Researcher: The target is a YicC-like N-terminal domain-containing protein: MAQSTRDQSGTLEVEGETYVWELRRQPRPVAGGGWEGVAVSLRHQDFKREAIVQFPPPLRPNGRPDVEKQKVDLDAVRNAVTAAIEAGWDPASRGKAVVFDVDAEGR

The starting nanobody, numbered sequentially along its chain: QVQLVESGGGLVQAGGSLRLSCAASGSDISNRAMGWYRQAPGKQRELVAAIYAGGSTQYADSVKGRFTLSRDNAKNTVYLQMNSLKPEDTAVYYCNVGNGYGYWGQGTQVTVSS

Predicted starting complex, target first:
């Protein structure tokens, strides 16, 4: 069974480390047409540097944006922790949140 | 701001190959979604191929097995290798940063004659 939740935040473990996640954005329309997908912030429990991971907009079978509130796919968020680290996010560093675009599975 | 410069388009016979390049400047794009979209006259712009921060790729069903997207982070560039081209691949091809939203290149024409 897929690991999806209506929670707005929580914790999860990746390779023995604990990360805090927080829903930052449900899908929404953007200027110029089109839609943004879910955005989730990530940080290691012991540090403050955030990664913001942005998912593709969810689509209905007819190709239109799915405007319903989305559950958070925890498996995708776990993948997104790994993807952000591999793309250069250093959880122990200082600075502004770093933005990463991932696929629907968080990669 | 990000500027995108496409190159590599042109006229080619069916069965031929082309390689499109998209060089980005103004910002590091290694953590952004990069993609190629195409638009034929009278049709909607459609996704052809995309690469994401974790290195995963996605392809339109119509191009799977024929087109290959790659990224060279050191050159801040993505490439689309287009093999076994068909007349229905004829379109203006656009490079994009931002999952179909955000910054777009000017487009490069690909024409496949039969």
């Amino acid at each position: 069974m897929a690991q999806s939740t209506r929670d707005q935040s929580g914790t999860l473990e990746v390779e023995g480390e604990t990360y805090v996640w927080e829903l930052r954005r449900q899908p929404r329309p953007v200027a110029g047409g089109g839609w943004e997908g879910v955005a989730v912030s990530l940080r290691h429990q012991d540090f403050k540097r955030e990664a913001i991971v942005q998912f593709p907009p969810p689509l209905r079978p007819n190709g239109r944006p799915d405007v319903e509130k989305q559950k958070v796919d925890l498996d995708a968020v776990r993948n997104a922790v790994t993807a952000a680290i591999e793309a250069g996010w250093d959880p122990a560093s200082r600075g502004k949140a770093v933005v990463f675009d991932v696929d629907a599975e968080g990669r | 701001q990000v500027q995108l410069v496409e190159s590599g388009g042109g006229l080619v016979q069916a069965g031929g190959s082309l390689r499109l390049s998209c060089a980005a400047s103004g910002s590091d794009i290694s953590n952004r979604a990069m993609g190629w979209y195409r638009q034929a006259p009278g049709k909607q712009r459609e996704l052809v191929a995309a690469i994401y921060a974790g290195g995963s790729t996605q392809y339109a069903d119509s191009v799977k097995g024929r087109f290959t997207l790659s990224r060279d982070n050191a050159k801040n560039t993505v490439y689309l290798q287009m093999n076994s081209l068909k007349p229905e691949d004829t379109a203006v091809y656009y490079c994009n940063v931002g999952n179909g939203y955000g910054y777009w290149g000017q487009g490069t024409q690909v024409t496949v004659s039969s």

Modeller: All structures and binding outcomes here are computed, not measured.

Researcher: In the binder, R32 in CDR1 forms a salt bridge with target D101, while A53 in CDR2 lies against target F100 and bonds backbone to backbone with D101. True or false: R32H+A53S strengthens binding.

Modeller: False; predicted binding weakens, with no reliable placement on the target. Histidine, shorter and mostly neutral, probably replaces the salt bridge poorly, though serine may share the blame.

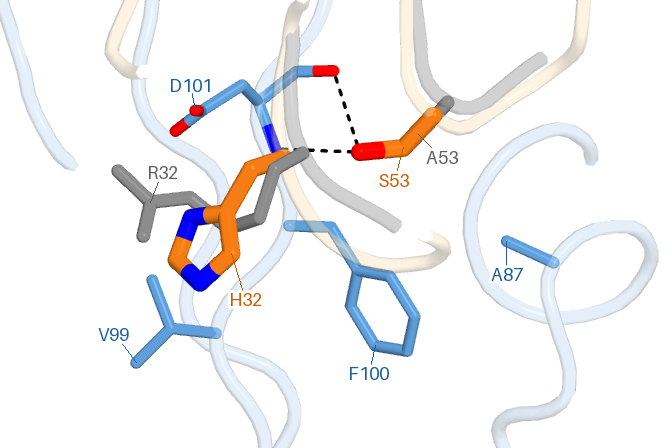
R32H+A53S near target F100 and D101, with old side chains gray, new ones orange and target residues blue. Dashes in these pictures mark polar contacts in a single prediction; only those that persist from model to model count as bonds in the text.

Researcher: Binder S30 and M34, in CDR1, make no lasting target contact. Is S30R+M34R a gain, loss or wash?

Modeller: A predicted gain, making this the running best. Neither arginine engages the target steadily, so the contacts don't explain it.

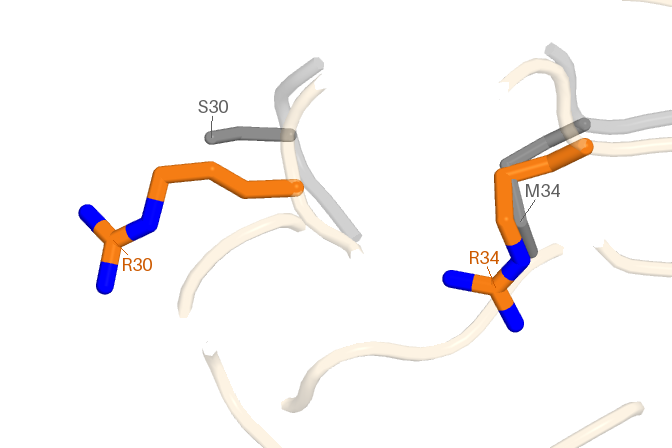
S30R+M34R, with no target residue close enough to draw.

Researcher: Binder N99 in CDR3 only grazes target Q54, F55, P56, D101 and V102. Would N99E make the complex more or less stable?

Modeller: About equally stable in the prediction, so it isn't kept. Glutamate rests against target D101, where like-charge repulsion may cancel the benefit of closer contact.

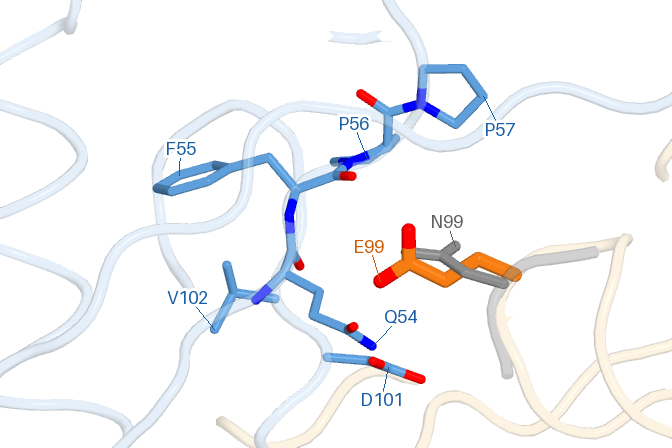
N99E near target Q54, F55, P56 and D101.

Researcher: R30S+R34M+N99F removes both noncontacting arginines and replaces that loosely touching asparagine. Should it keep, gain or lose binding?

Modeller: It is expected to gain greatly, and becomes the running best. F99 settles against target Q54, F55, P56, P57 and D101, while binder Y101 trades target E36 for G34. Only N99F now differs from the start, so the credit goes to phenylalanine, whose broad ring probably covers a largely nonpolar patch that asparagine left open.

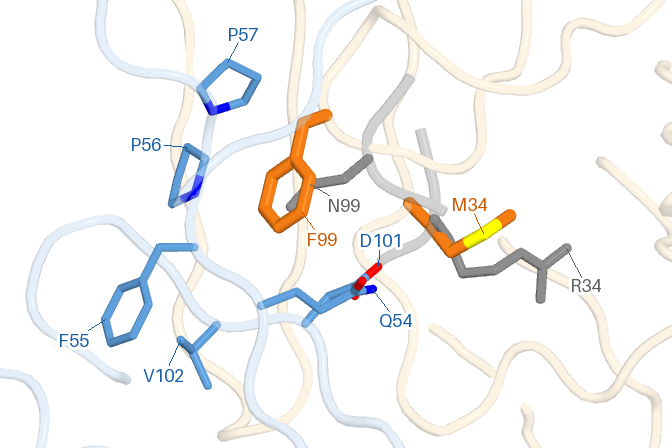
N99F and R34M, with target Q54, F55, P56, P57 and D101.

Researcher: Binder N31 touches target F100, and both N31 and A33 make backbone hydrogen bonds to target D101. Does N31I+A33I push affinity up or down?

Modeller: Sharply down, by prediction, and no dependable complex emerges. Branched side chains may crowd this close backbone approach, but either swap could be responsible.

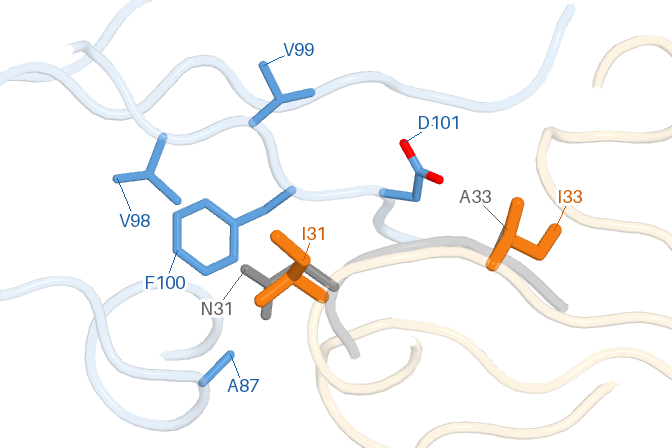
N31I+A33I near target V99, F100 and D101.

Researcher: Binder R32 pairs with target D101. In CDR2, G54 skims target A83, E86 and R107, and S56 hydrogen-bonds to D103 and the R107 backbone. What's the effect of R32L+G54D+S56K?

Modeller: Strongly negative in the model, which leaves the binder's position uncertain. Leucine cannot form the salt bridge, and aspartate and lysine could meet like charges at target E86 and R107. These possibilities can't be separated.

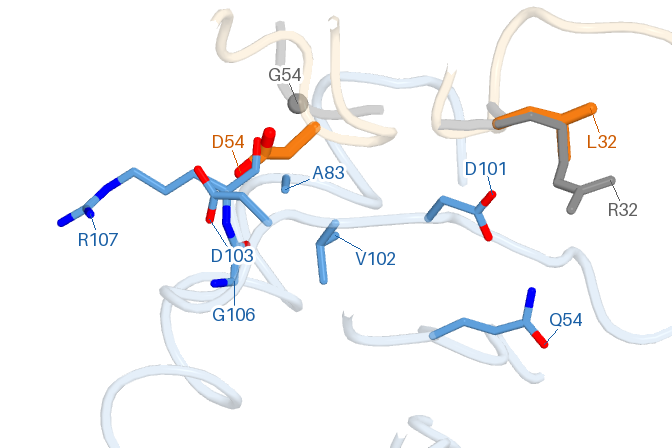
R32L and G54D laid onto the earlier design's pose, near target A83, D101 and R107.

Researcher: Binder A33 sits against target D101, G54 brushes the helix carrying target A83, and F99 covers the patch around target F55. True or false: A33R+G54W+F99L strengthens binding.

Modeller: False; predicted binding is far weaker, without a trustworthy pose. Two small residues become bulky and the aromatic ring goes, so both crowding and lost packing are plausible.

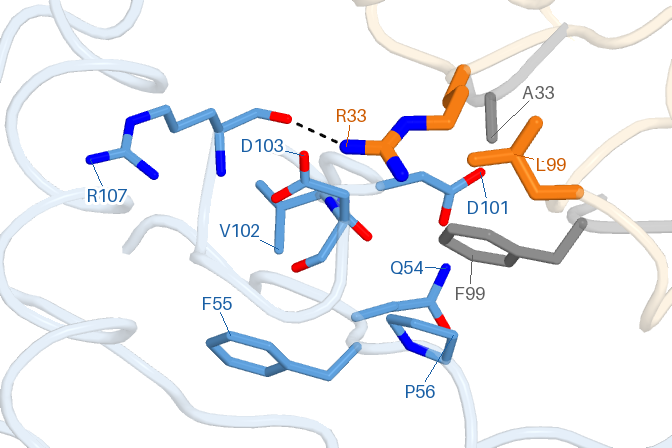
F99L and A33R near target F55, P56 and D101.

Researcher: Binder A53 lies on target F100, and G54 lightly touches target A83, E86 and R107. A53Y+G54F: gain, loss or wash?

Modeller: A large predicted loss, with no convincing binding arrangement. There is probably too little room for two rings between CDR2 and the target helix.

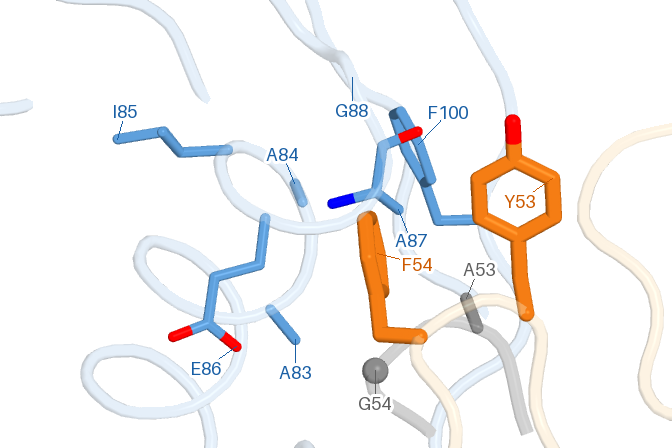
A53Y+G54F laid onto the earlier design's pose, near target A83, E86, A87 and F100.

Researcher: Binder A33 bonds to target D101, and binder Y101 in CDR3 rests on target G34, W35 and P57. Would A33K+Y101R make the complex more or less stable?

Modeller: Much less stable, as modelled. K33 preserves alanine's contacts, but R101 leaves tyrosine's partners to touch target G32 and bond to its backbone. Lost aromatic packing is a likely cause, though lysine may contribute.

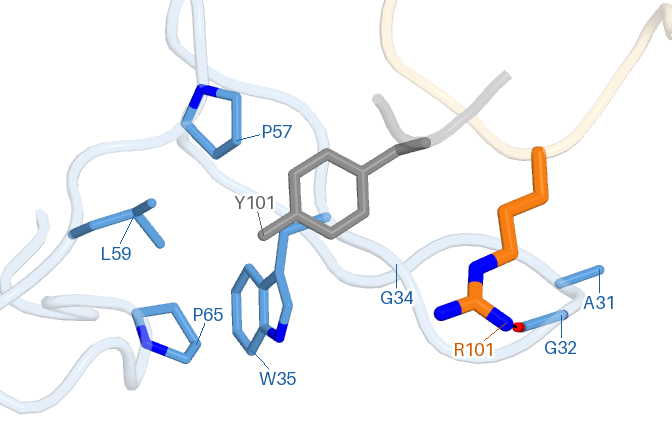
Y101R near target G32, G34, W35 and P57.

Researcher: Is A33Y alone, replacing the alanine against target D101, expected to keep, gain or lose binding?

Modeller: It is expected to lose heavily, and no reliable pose is found. The ring probably doesn't fit where the binder's backbone must reach that aspartate.

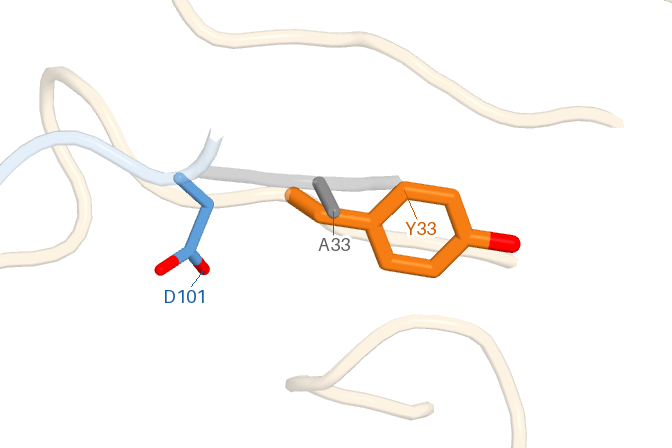
A33Y beside target D101.

Researcher: Binder S30 has no steady partner, A53 touches target F100 and D101, and F99 covers the F55 patch. Does S30R+A53I+F99N push affinity up or down?

Modeller: Far down, in the prediction. R30 stays unengaged, I53 adds target A83 and V102, and N99 bonds to the backbone of target Q54 and V102. However, packing on target F55, P57, G34 and R107 is lost. Given the earlier N99F result, removing the ring probably explains much of the drop.

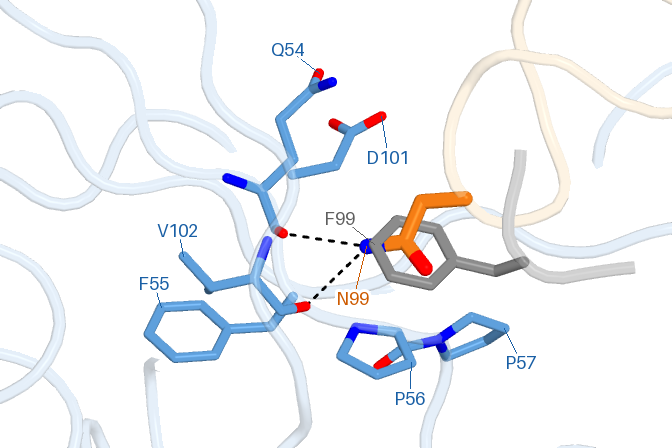
F99N near target Q54, F55, P56 and V102.

Researcher: Binder G55 in CDR2 just brushes target R107, and S56 bonds to target D103 and the R107 backbone. What's the effect of G55L+S56T?

Modeller: Negative for predicted binding. Leucine finds no steady partner, and threonine holds R107 but loses the D103 bond. That loss may be the cause, or the turn may need glycine's flexibility.

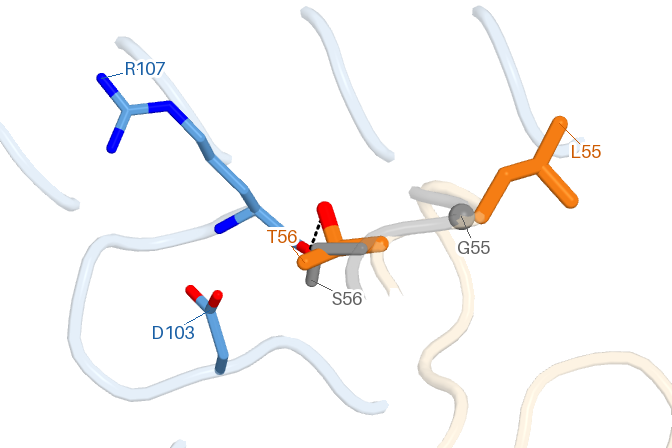
G55L+S56T near target D103 and R107.

Researcher: Binder Y52 in CDR2 lies on target V102 and D103, and binder Y101 on target G34, W35 and P57. True or false: Y52W+Y101Q strengthens binding.

Modeller: False; computed binding falls steeply. W52 keeps its partners and adds target D101. Q101 still touches G34 and P57, but exchanges packing on W35 for a bond to its backbone. That again suggests the ring at binder position 101 matters, although tryptophan's effect isn't isolated.

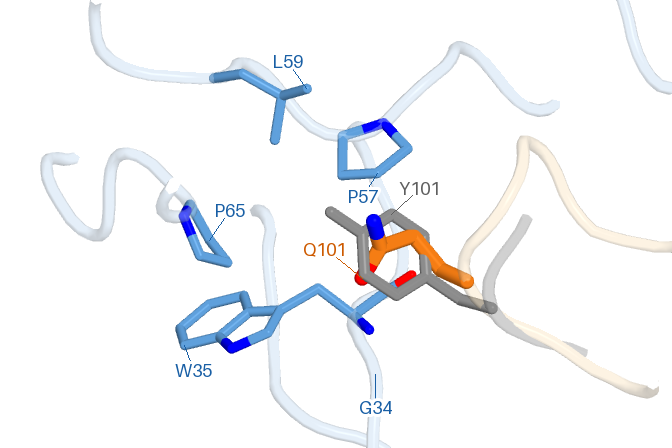
Y101Q near target G34, W35 and P57.

Researcher: Binder N31 leans on target F100 and pairs its backbone with target D101. N31G: gain, loss or wash?

Modeller: A predicted gain, and the new running best. Glycine gives up F100 but keeps the backbone bond, while binder Y101 moves off target G34 onto V30 and E36. Dropping the side chain may let CDR1 sit with less strain against the target strand.

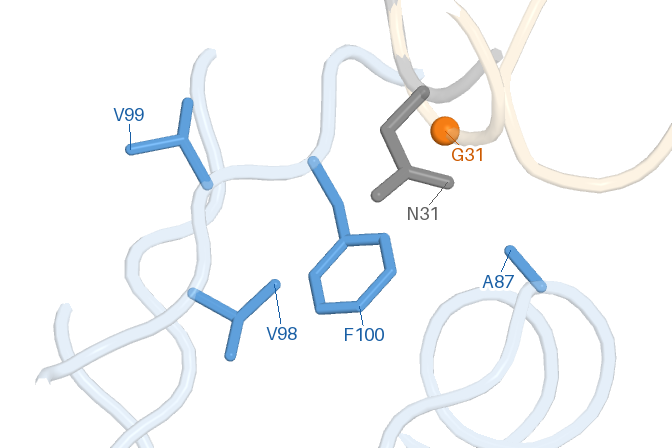
N31G near target A87, V99 and F100.

Researcher: Binder A53 still touches target F100 and bonds to the D101 backbone. Would A53D make the complex more or less stable?

Modeller: Far less stable, by prediction, and the pose becomes doubtful. A negative charge is probably costly to bury beside that phenylalanine and so near the target's aspartate.

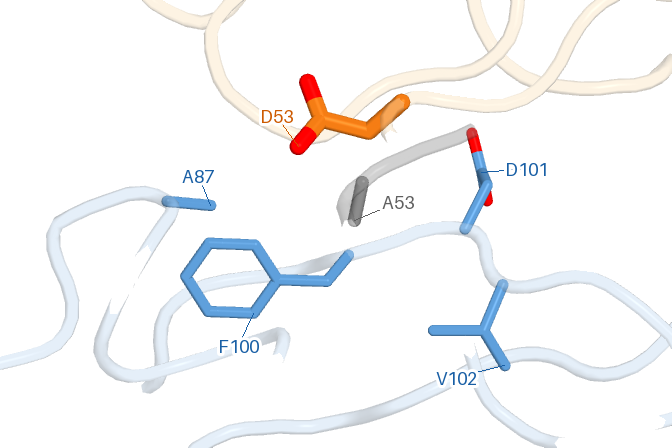
A53D near target A87, F100 and D101.

Researcher: R32N+S56I replaces the salt-bridge partner of target D101 and the serine bonded to target D103 and R107. Should it keep, gain or lose binding?

Modeller: A large loss is expected. N32 offers D101 only a neutral hydrogen bond, and I56 touches R107 without either of serine's bonds. Binder G54 also loses its backbone bond to R107, and binder Y101 leaves target V30. Weakening both polar anchors probably accounts for it.

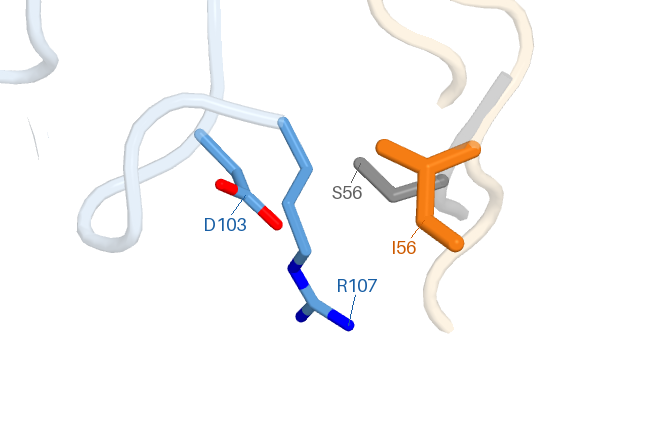
S56I near target D103 and R107.

Researcher: Binder F99 now contacts target Q54, F55, P56, D101 and V102. Does F99L push affinity up or down?

Modeller: Down, in the model. Leucine retains only Q54 and D101, and binder Y101 loses target P57. Hydrophobicity alone seems insufficient; the patch appears to need the ring's reach.

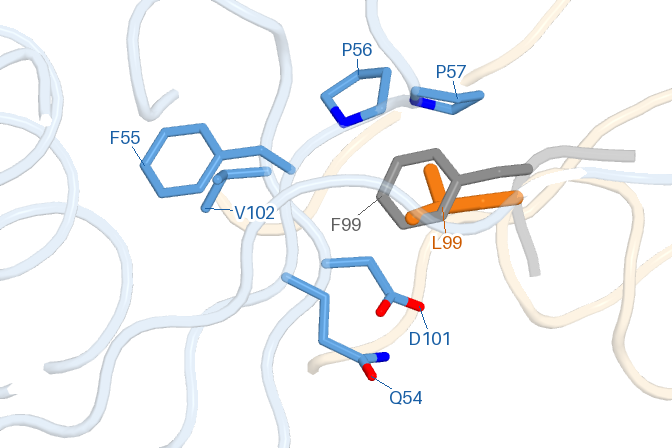
F99L near target Q54, F55, P56 and D101.

Researcher: Binder Y52 rests on target V102 and D103. What's the effect of Y52L?

Modeller: Strongly negative for predicted binding. Leucine makes no lasting contact and the binder shifts. A few contacts form elsewhere, but binder A53 loses target F100, and the CDR2 backbone bonds to target D101 and R107 break. Tyrosine probably braces the whole loop.

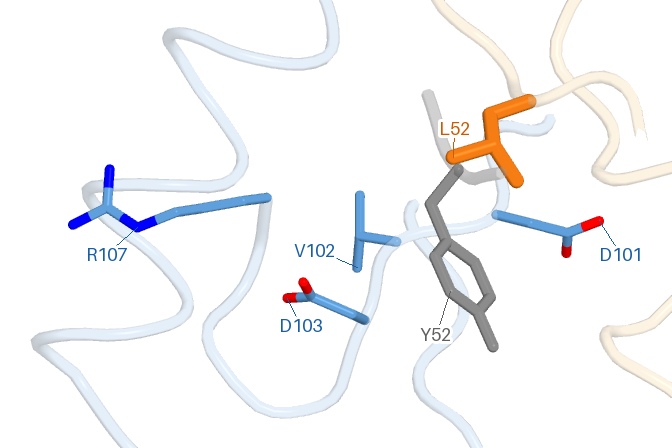
Y52L near target V102, D103 and R107.

Researcher: Binder G31 contributes only its backbone bond to target D101. True or false: G31W strengthens binding.

Modeller: False; predicted binding is much weaker. Tryptophan keeps that bond, contacts target F100 and A87, and bonds to the A87 backbone. Yet binder Y101 slips from target V30 and E36 back to G34. Bulk here may strain the overall fit, consistent with glycine outperforming asparagine.

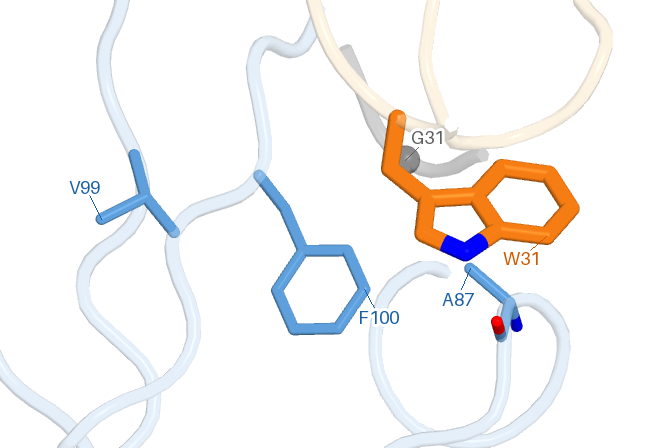
G31W near target A87, V99 and F100.

Researcher: Which design is best overall?

Modeller: The one carrying N31G+N99F, with a confidently modelled interface and far better predicted binding than the start: QVQLVESGGGLVQAGGSLRLSCAASGSDISGRAMGWYRQAPGKQRELVAAIYAGGSTQYADSVKGRFTLSRDNAKNTVYLQMNSLKPEDTAVYYCNVGFGYGYWGQGTQVTVSS

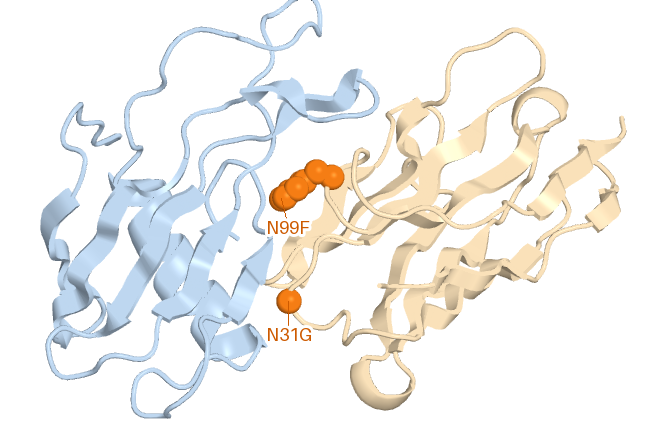
The final complex, with the target pale blue, the binder pale orange and side chains that differ from the start as orange spheres.

Researcher: What does this target want from a binder?

Modeller: The predictions favor a close fit around target D101, held by backbone hydrogen bonds from binder G31, A33 and A53 and a salt bridge from R32. Binder S56 supplies a small hydroxyl for target D103 and R107, supported by the G54 backbone.

They also favor aromatic rings in the binder: F99 over target F55 and P56, Y52 on target V102 and D103, and Y101 against target W35 and P57, though the evidence for Y101, like that for R32 and S56, comes from combined swaps. They argue against bulk at binder positions 31 and 33, negative charge at 53, and leucine at 52 or 99. Extra contacts appear to help only when the existing fit survives.